# Reading a nanobody interface on a FabA/FabZ dehydratase

The target was a beta-hydroxyacyl-(acyl-carrier-protein) dehydratase, FabA/FabZ, from Desulfurivibrio, possibly a single domain of it. The site combined hydrophobic side chains, arginines and accessible backbone across helices, strands and loops.

Target sequence: MLSLEEGLRQSLRSWRREQQDEEGMWLVGDYCFAPEFPGFAGHFPDLPILPAVVQLAAVRQLAELAVAGKLLTVGCRGAKFRGMVRPQELLTVSLHLVPRGEATGWQAKFKLTKDGGLVAGGKLDLRPLNPVVT

Starting nanobody (VHH): QVQLQESGGGLVQAGGSLRLSCAASGNIYSIEYMGWYRQAPGKEREFVAGIWDQGLKAYADSVKGRFTISRDNAKNTVYLQMNSLKPEDTAVYYCAVVARVSSSSLVPENYWGQGTQVTVSS

Predicted complex (target, then binder):
């Protein structure tokens, strides 16, 4: 049985870095979620819809691939969720990943789209998370 | 499969300098990112510096002005020049890369080195 994190990674169909600018990098990832993806569990019977918290987890996962490490979400600002994502629909996650100049970490300004229409947008504040294994 | 080999760690007095190197080898089509991370005993691993394939660099605030990251794309090698070292810089330093192993890889993978010890005595 796949964990949510493993299911997210398997749902990522492509990842690419766009041209860098002076502040950071633009990243694009395309996701497609199978009907059995664990992130749909309980949301909702007979009408699977991708939860907002899972959409934010996808943004974090894209950023993690760019910096070769696990990240902790330490803030979320201006997040709005306007569209639904169903199984087998192509979800495009775009973000501008910027190193924090005054603090260790990253800011990700993100936009999620489906068929060119806005699904969600906002900003995440991310910090490196490298847990001590016990 | 990508292997990373760090070198250049050691013992140095405060105010001294060290240069770390990390060479990537194996099945490599492209390297998108190379970075340095460090972990002191009992602490979380923290970001130190990173460099992307088109030259964007990022530094942790604690090392800005003292550390310089660079890469040699022909050798798949990243360097960390560490000047004005402080006892607080004492840690195991890890190299990490984000790389694609073939032209058909649509999603890159993360790879980590084994680490090299840096010890700064007062």

All structures and binding outcomes here were computed predictions, not measurements. Numbering is sequential along each chain, with no antibody scheme.

Initially, the binder's Tyr33, Val98 and Asn110 gathered around target Ala68. Its CDR2 loop touched target Arg17, Met25 and Trp106, while CDR3 also ran alongside target Trp15.

## 1. Q54E and L56M

Together, Q54E and L56M weakened predicted binding relative to the starting design. Binder Gln54 had rested against target Arg17, and Leu56 against target Gln20 and Gly24. The variant could not be placed reliably, so any pairing of the new glutamate with Arg17 remained speculation.

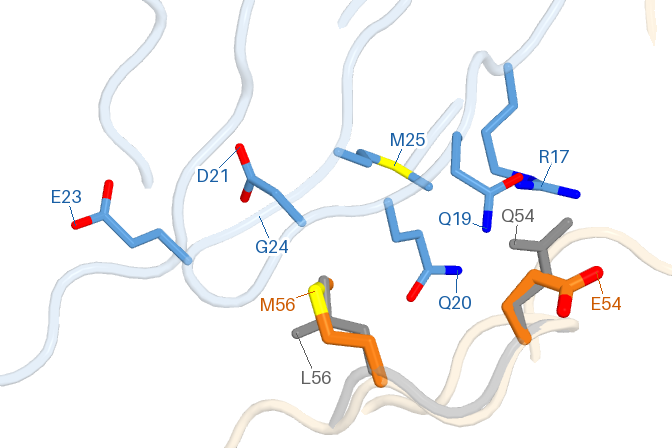
Q54E and L56M on the earlier pose, with old side chains gray, new ones orange and target residues, including Arg17, Gln20 and Gly24, blue. Throughout, dashed lines are the polar contacts of just the one model drawn; the text follows the consensus of the predictions, so the two can differ.

## 2. Q54N

With Q54N, the modelled interaction was undermined. Asparagine keeps the amide but is one methylene shorter, so it may have struggled to reach target Arg17, though no dependable structure confirmed this.

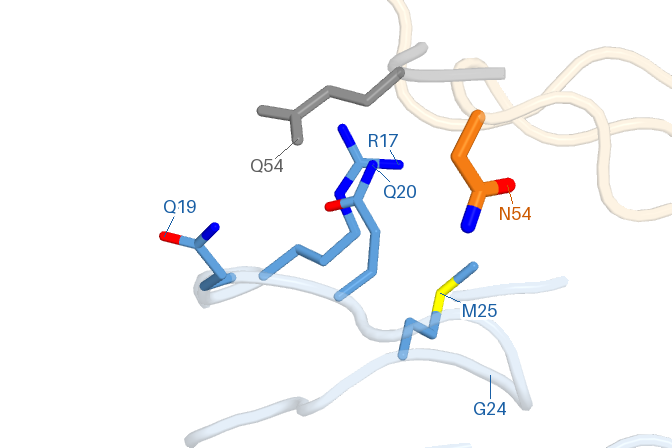
Q54N near target Arg17, Gln19 and Gln20.

## 3. Y33H and R100L

In silico, Y33H with R100L lowered affinity. Binder Tyr33 had covered target Val67 and Ala68, while Arg100 hydrogen-bonded to the backbone of target Trp15. The new geometry was uncertain, but histidine offers less hydrophobic surface and leucine's side chain cannot donate a hydrogen bond, so either could have hurt.

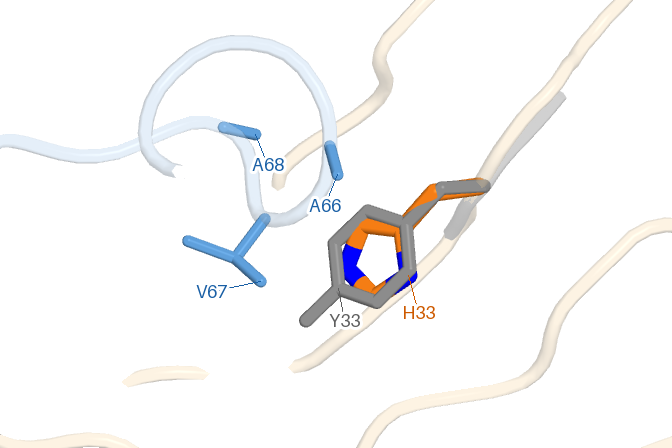
Y33H on the earlier pose, beside target Ala66, Val67 and Ala68.

## 4. Y33L

The Y33L form was predicted to grip less tightly, leaving the starting design in place. No trustworthy pose emerged. Since leucine is also hydrophobic, target Val67 and Ala68 may have needed the breadth of a flat ring.

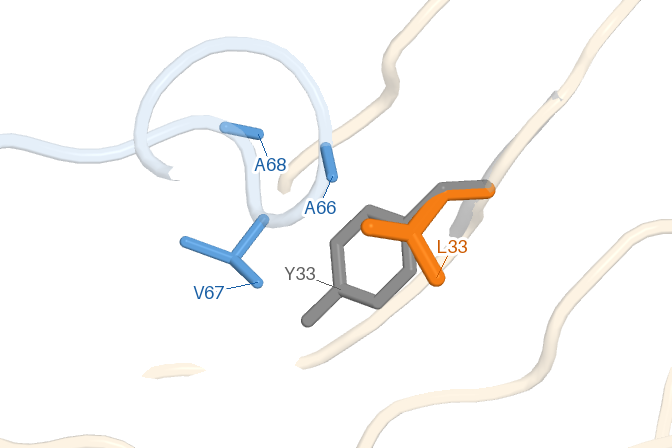
Y33L on the earlier pose, beside target Val67 and Ala68.

## 5. E32D and N110T

Carrying E32D and N110T, the binder formed a stronger predicted interaction and became the best design so far. Its Glu32 had only grazed target Trp15 and Arg17, whereas the shorter Asp32 settled against Trp15. Binder Thr110 kept asparagine's contact with target Ala68.

Elsewhere, binder Gln54 gained contact with target Gln20, and Val98 lost target Leu65. Neither substitution could be credited alone.

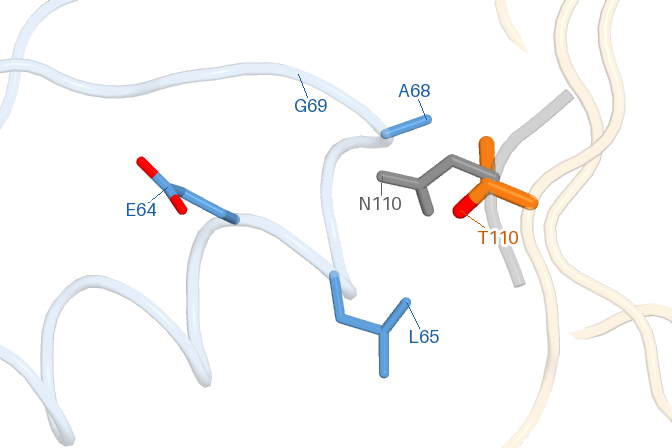
N110T near target Ala68 and Gly69.

## 6. Q54E and L106N

Q54E with L106N was flagged as probably far looser than the best design so far. Binder Gln54 had contacted target Gln20, while Leu106 lay against target Ser14 and paired backbones with Trp15. Backbone bonds can in principle survive substitution, and without a reliable pose the loss went unexplained.

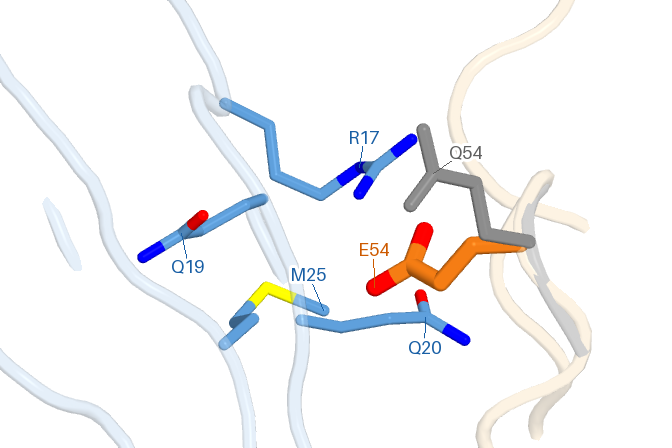
Q54E on the earlier pose, near target Arg17 and Gln20.

## 7. P108L

P108L greatly weakened predicted binding. Binder Pro108 had sat against target Trp15, and the leucine variant found no convincing placement. Proline fits well against aromatic rings and restricts its own backbone, so both packing and CDR3 shape may have suffered.

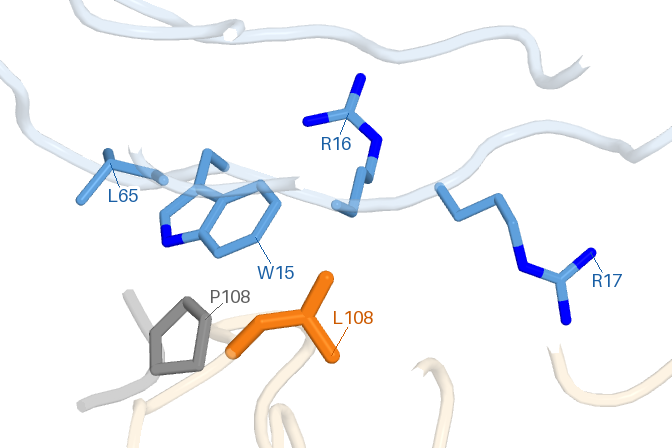
P108L near target Trp15 and Leu65.

## 8. D53E and P108W

With D53E and P108W, the computed interaction was severely undermined. Binder Asp53 had formed a salt bridge with target Arg17, and glutamate keeps that charge on a longer arm. The new contacts were unresolved, but removing proline from beside target Trp15 could have been enough.

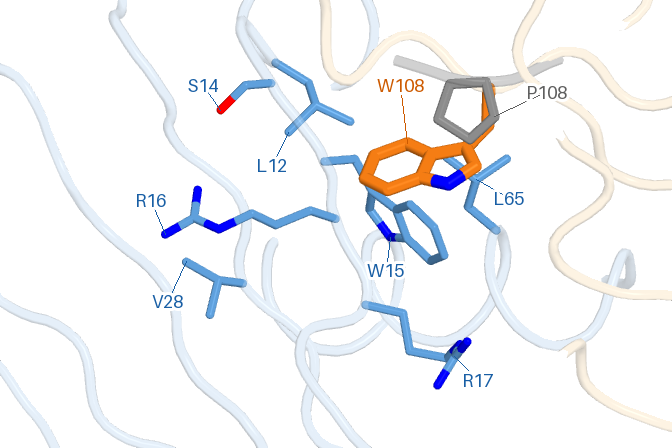
P108W on the earlier pose, near target Leu12, Trp15 and Leu65.

## 9. G55Y and L56Y

In silico, G55Y with L56Y lowered affinity sharply. Binder Gly55 had just brushed target Gln20, and Leu56 had leaned on target Gly24 and Met25. Two bulky rings might have crowded this turn or cost it glycine's flexibility, though the pose was too uncertain to tell.

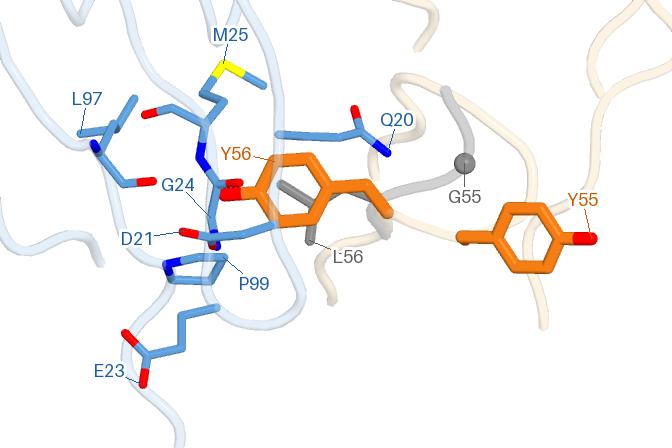
G55Y and L56Y on the earlier pose, near target Gln20, Gly24 and Met25.

## 10. V98K

The V98K form was predicted to grip more tightly and was carried forward. Binder Val98 had simply touched target Ala68. Lysine hydrogen-bonded to the backbone of target Glu64 and Val67 and lay against Leu65 and Val67. Carbonyls near a helix end often lack partners, which plausibly suited a long, positively charged donor.

Binder Leu106 also gained contacts with target Leu12 and Trp15. In exchange, binder Asp32 lost target Trp15, and binder Tyr37 and Trp52 lost contacts with target Val67.

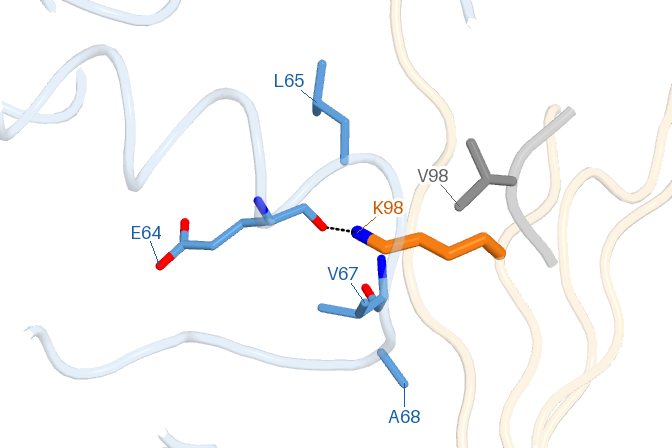
V98K among target Glu64, Leu65, Val67 and Ala68.

## 11. T110R

Carrying T110R, the binder formed a far weaker predicted interaction than the best design so far. By then its Thr110 nestled against target Ala68 and Gly69, hydrogen-bonding to the latter's backbone. Arginine was perhaps too long for so close an approach, although its position remained undetermined.

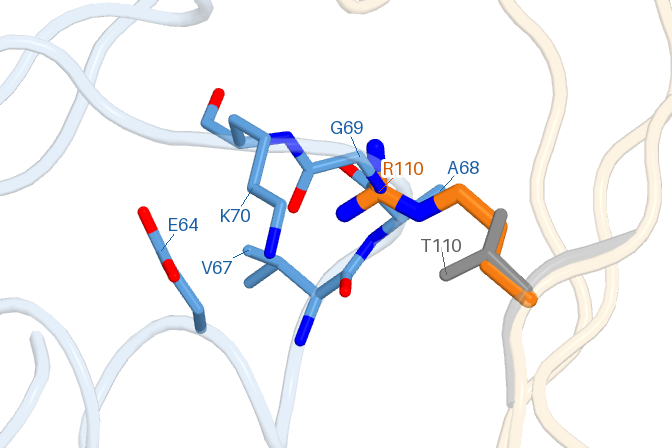
T110R on the earlier pose, near target Ala68, Gly69 and Lys70.

## 12. V97I and L106K

V97I with L106K was computed as probably tighter, and both were kept. Binder position 97 made no consistent target contact before or after. Lys106 retained the backbone hydrogen bond to target Trp15 but lost leucine's packing against target Leu12, Arg13 and Trp15. These contacts did not explain the gain.

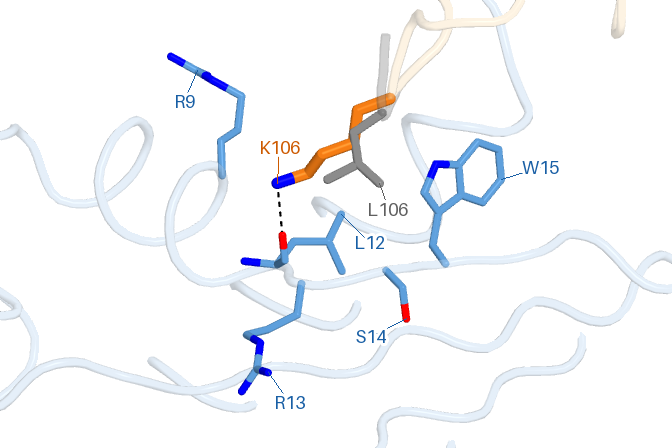
L106K near target Arg9, Leu12 and Trp15.

## 13. Y59Q and P108L

Y59Q with P108L weakened predicted binding drastically, leaving no credible pose. Binder Tyr59 had made no lasting target contact, whereas Pro108 still touched target Trp15. P108L was the likelier cause, given its effect alone in variant 7.

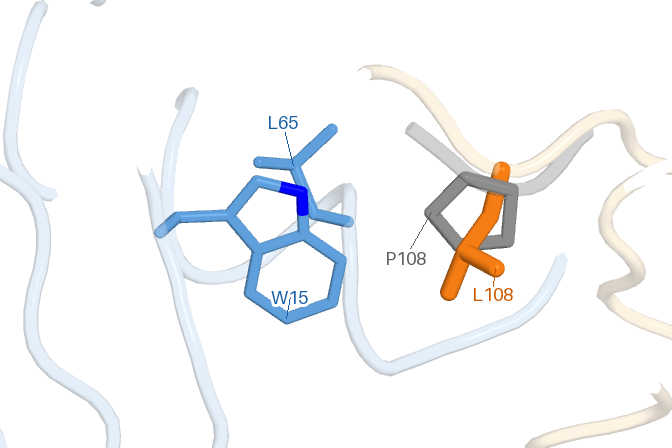
P108L beside target Trp15 and Leu65.

## 14. Q54L

With Q54L, the modelled interaction was reinforced, giving a new best design so far. Neither the old glutamine nor the new leucine touched the target consistently at this stage. Binder Ala58 gained contact with target Trp106, so CDR2 may have settled differently, but the cause was unclear.

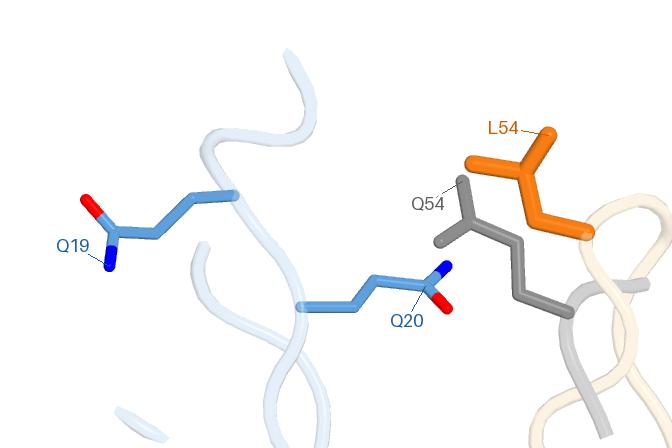
Q54L near target Gln19 and Gln20.

## 15. Y33S and D53N

In silico, Y33S with D53N lowered affinity steeply. The binder gave up both the ring covering target Val67 and Ala68 and the charge paired with target Arg17. Either loss could have mattered, and no reliable structure showed what replaced them.

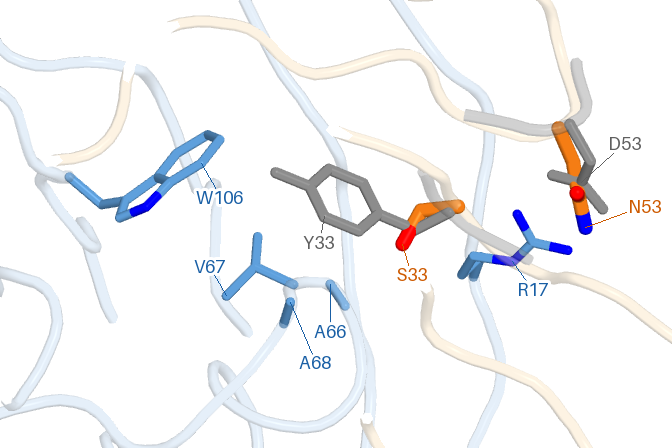
Y33S and D53N on the earlier pose, near target Arg17, Val67 and Ala68.

## 16. T110F

The T110F form was predicted to grip far less tightly and had no well-defined pose. Phenylalanine adds bulk and lacks a hydroxyl to offer the backbone of target Gly69. Together with T110R, this suggested room for only a small residue.

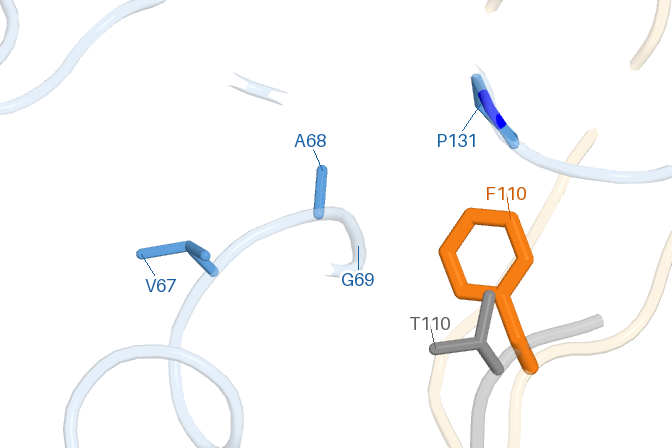
T110F on the earlier pose, near target Ala68, Gly69 and Pro131.

## 17. Y33F and S104T

Carrying Y33F and S104T, the binder formed a stronger predicted interaction, and both were retained. Its Phe33 covered target Val67 and Ala68 as tyrosine had, suggesting the hydroxyl was dispensable. Binder position 104 had no regular target contact in either form.

Packing was lost between binder Glu44 and target Asn130, and between binder Lys98 and target Val67, so the contacts offered no clear reason for the improvement.

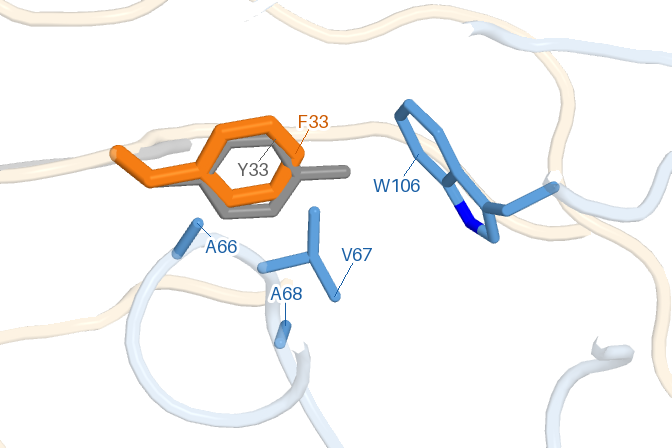
Y33F near target Val67, Ala68 and Trp106.

## 18. D32W and A58F

D32W with A58F was computed as probably far looser, and neither was kept. Binder Asp32 had touched target Arg17 and bonded to it through its own backbone, while Ala58 fitted against target Pro99 and Trp106. Either large ring may have clashed, though the variant could not be positioned with confidence.

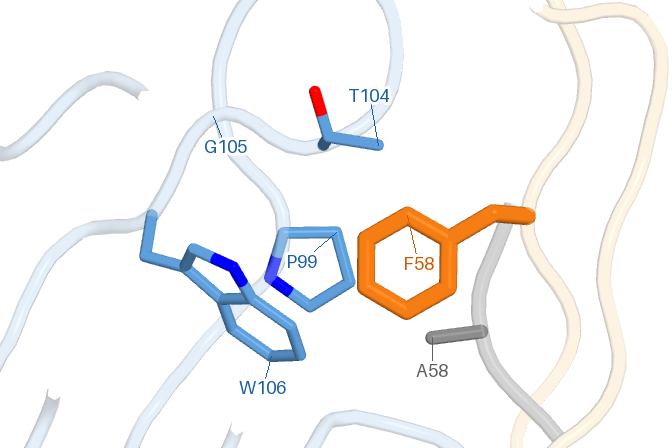
A58F on the earlier pose, near target Pro99 and Trp106.

## The resulting design

Variant 17 was the best overall, with a confidently modelled interface and far better predicted binding than the start. It carried E32D, Y33F, Q54L, V97I, V98K, S104T, L106K and N110T.

Final sequence: QVQLQESGGGLVQAGGSLRLSCAASGNIYSIDFMGWYRQAPGKEREFVAGIWDLGLKAYADSVKGRFTISRDNAKNTVYLQMNSLKPEDTAVYYCAIKARVSSTSKVPETYWGQGTQVTVSS

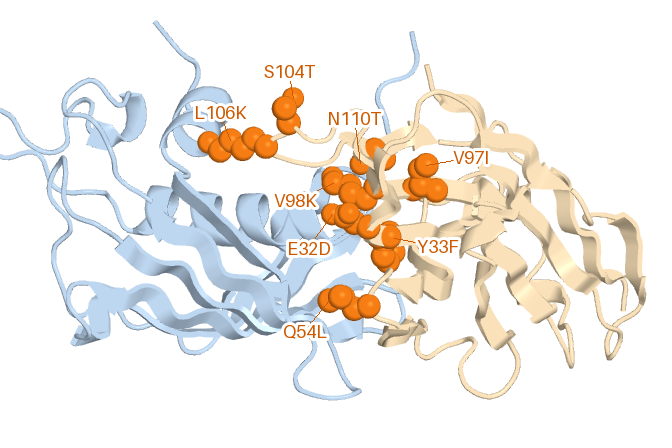
The final complex, with the target pale blue, the binder pale orange and side chains that differ from the start as orange spheres.

## What this target wants from a binder

Around target Glu64 to Gly69, the predictions favored close packing and hydrogen bonds to backbone. The binder supplied a six-membered aromatic ring at 33, a long lysine donor at 98 and a small, polar threonine at 110.

Along target Trp15 and Arg17, they favored keeping binder Pro108 and the Asp53 salt bridge, although Asp53 was never changed alone. In the final model, binder Lys106 also bonded to the backbone of target Arg9 and Leu12. Hydrophobic contacts completed the interface, with binder Trp52, Leu54 and Leu56 on target Met25, and binder Phe47, Trp52 and Ala58 on target Trp106.

The predictions argued most clearly against replacing binder Pro108, putting a bulky residue at 110 or removing the ring at 33. Large aromatics at 32, 55, 56 and 58 also looked unfavorable, but that evidence came only from paired substitutions.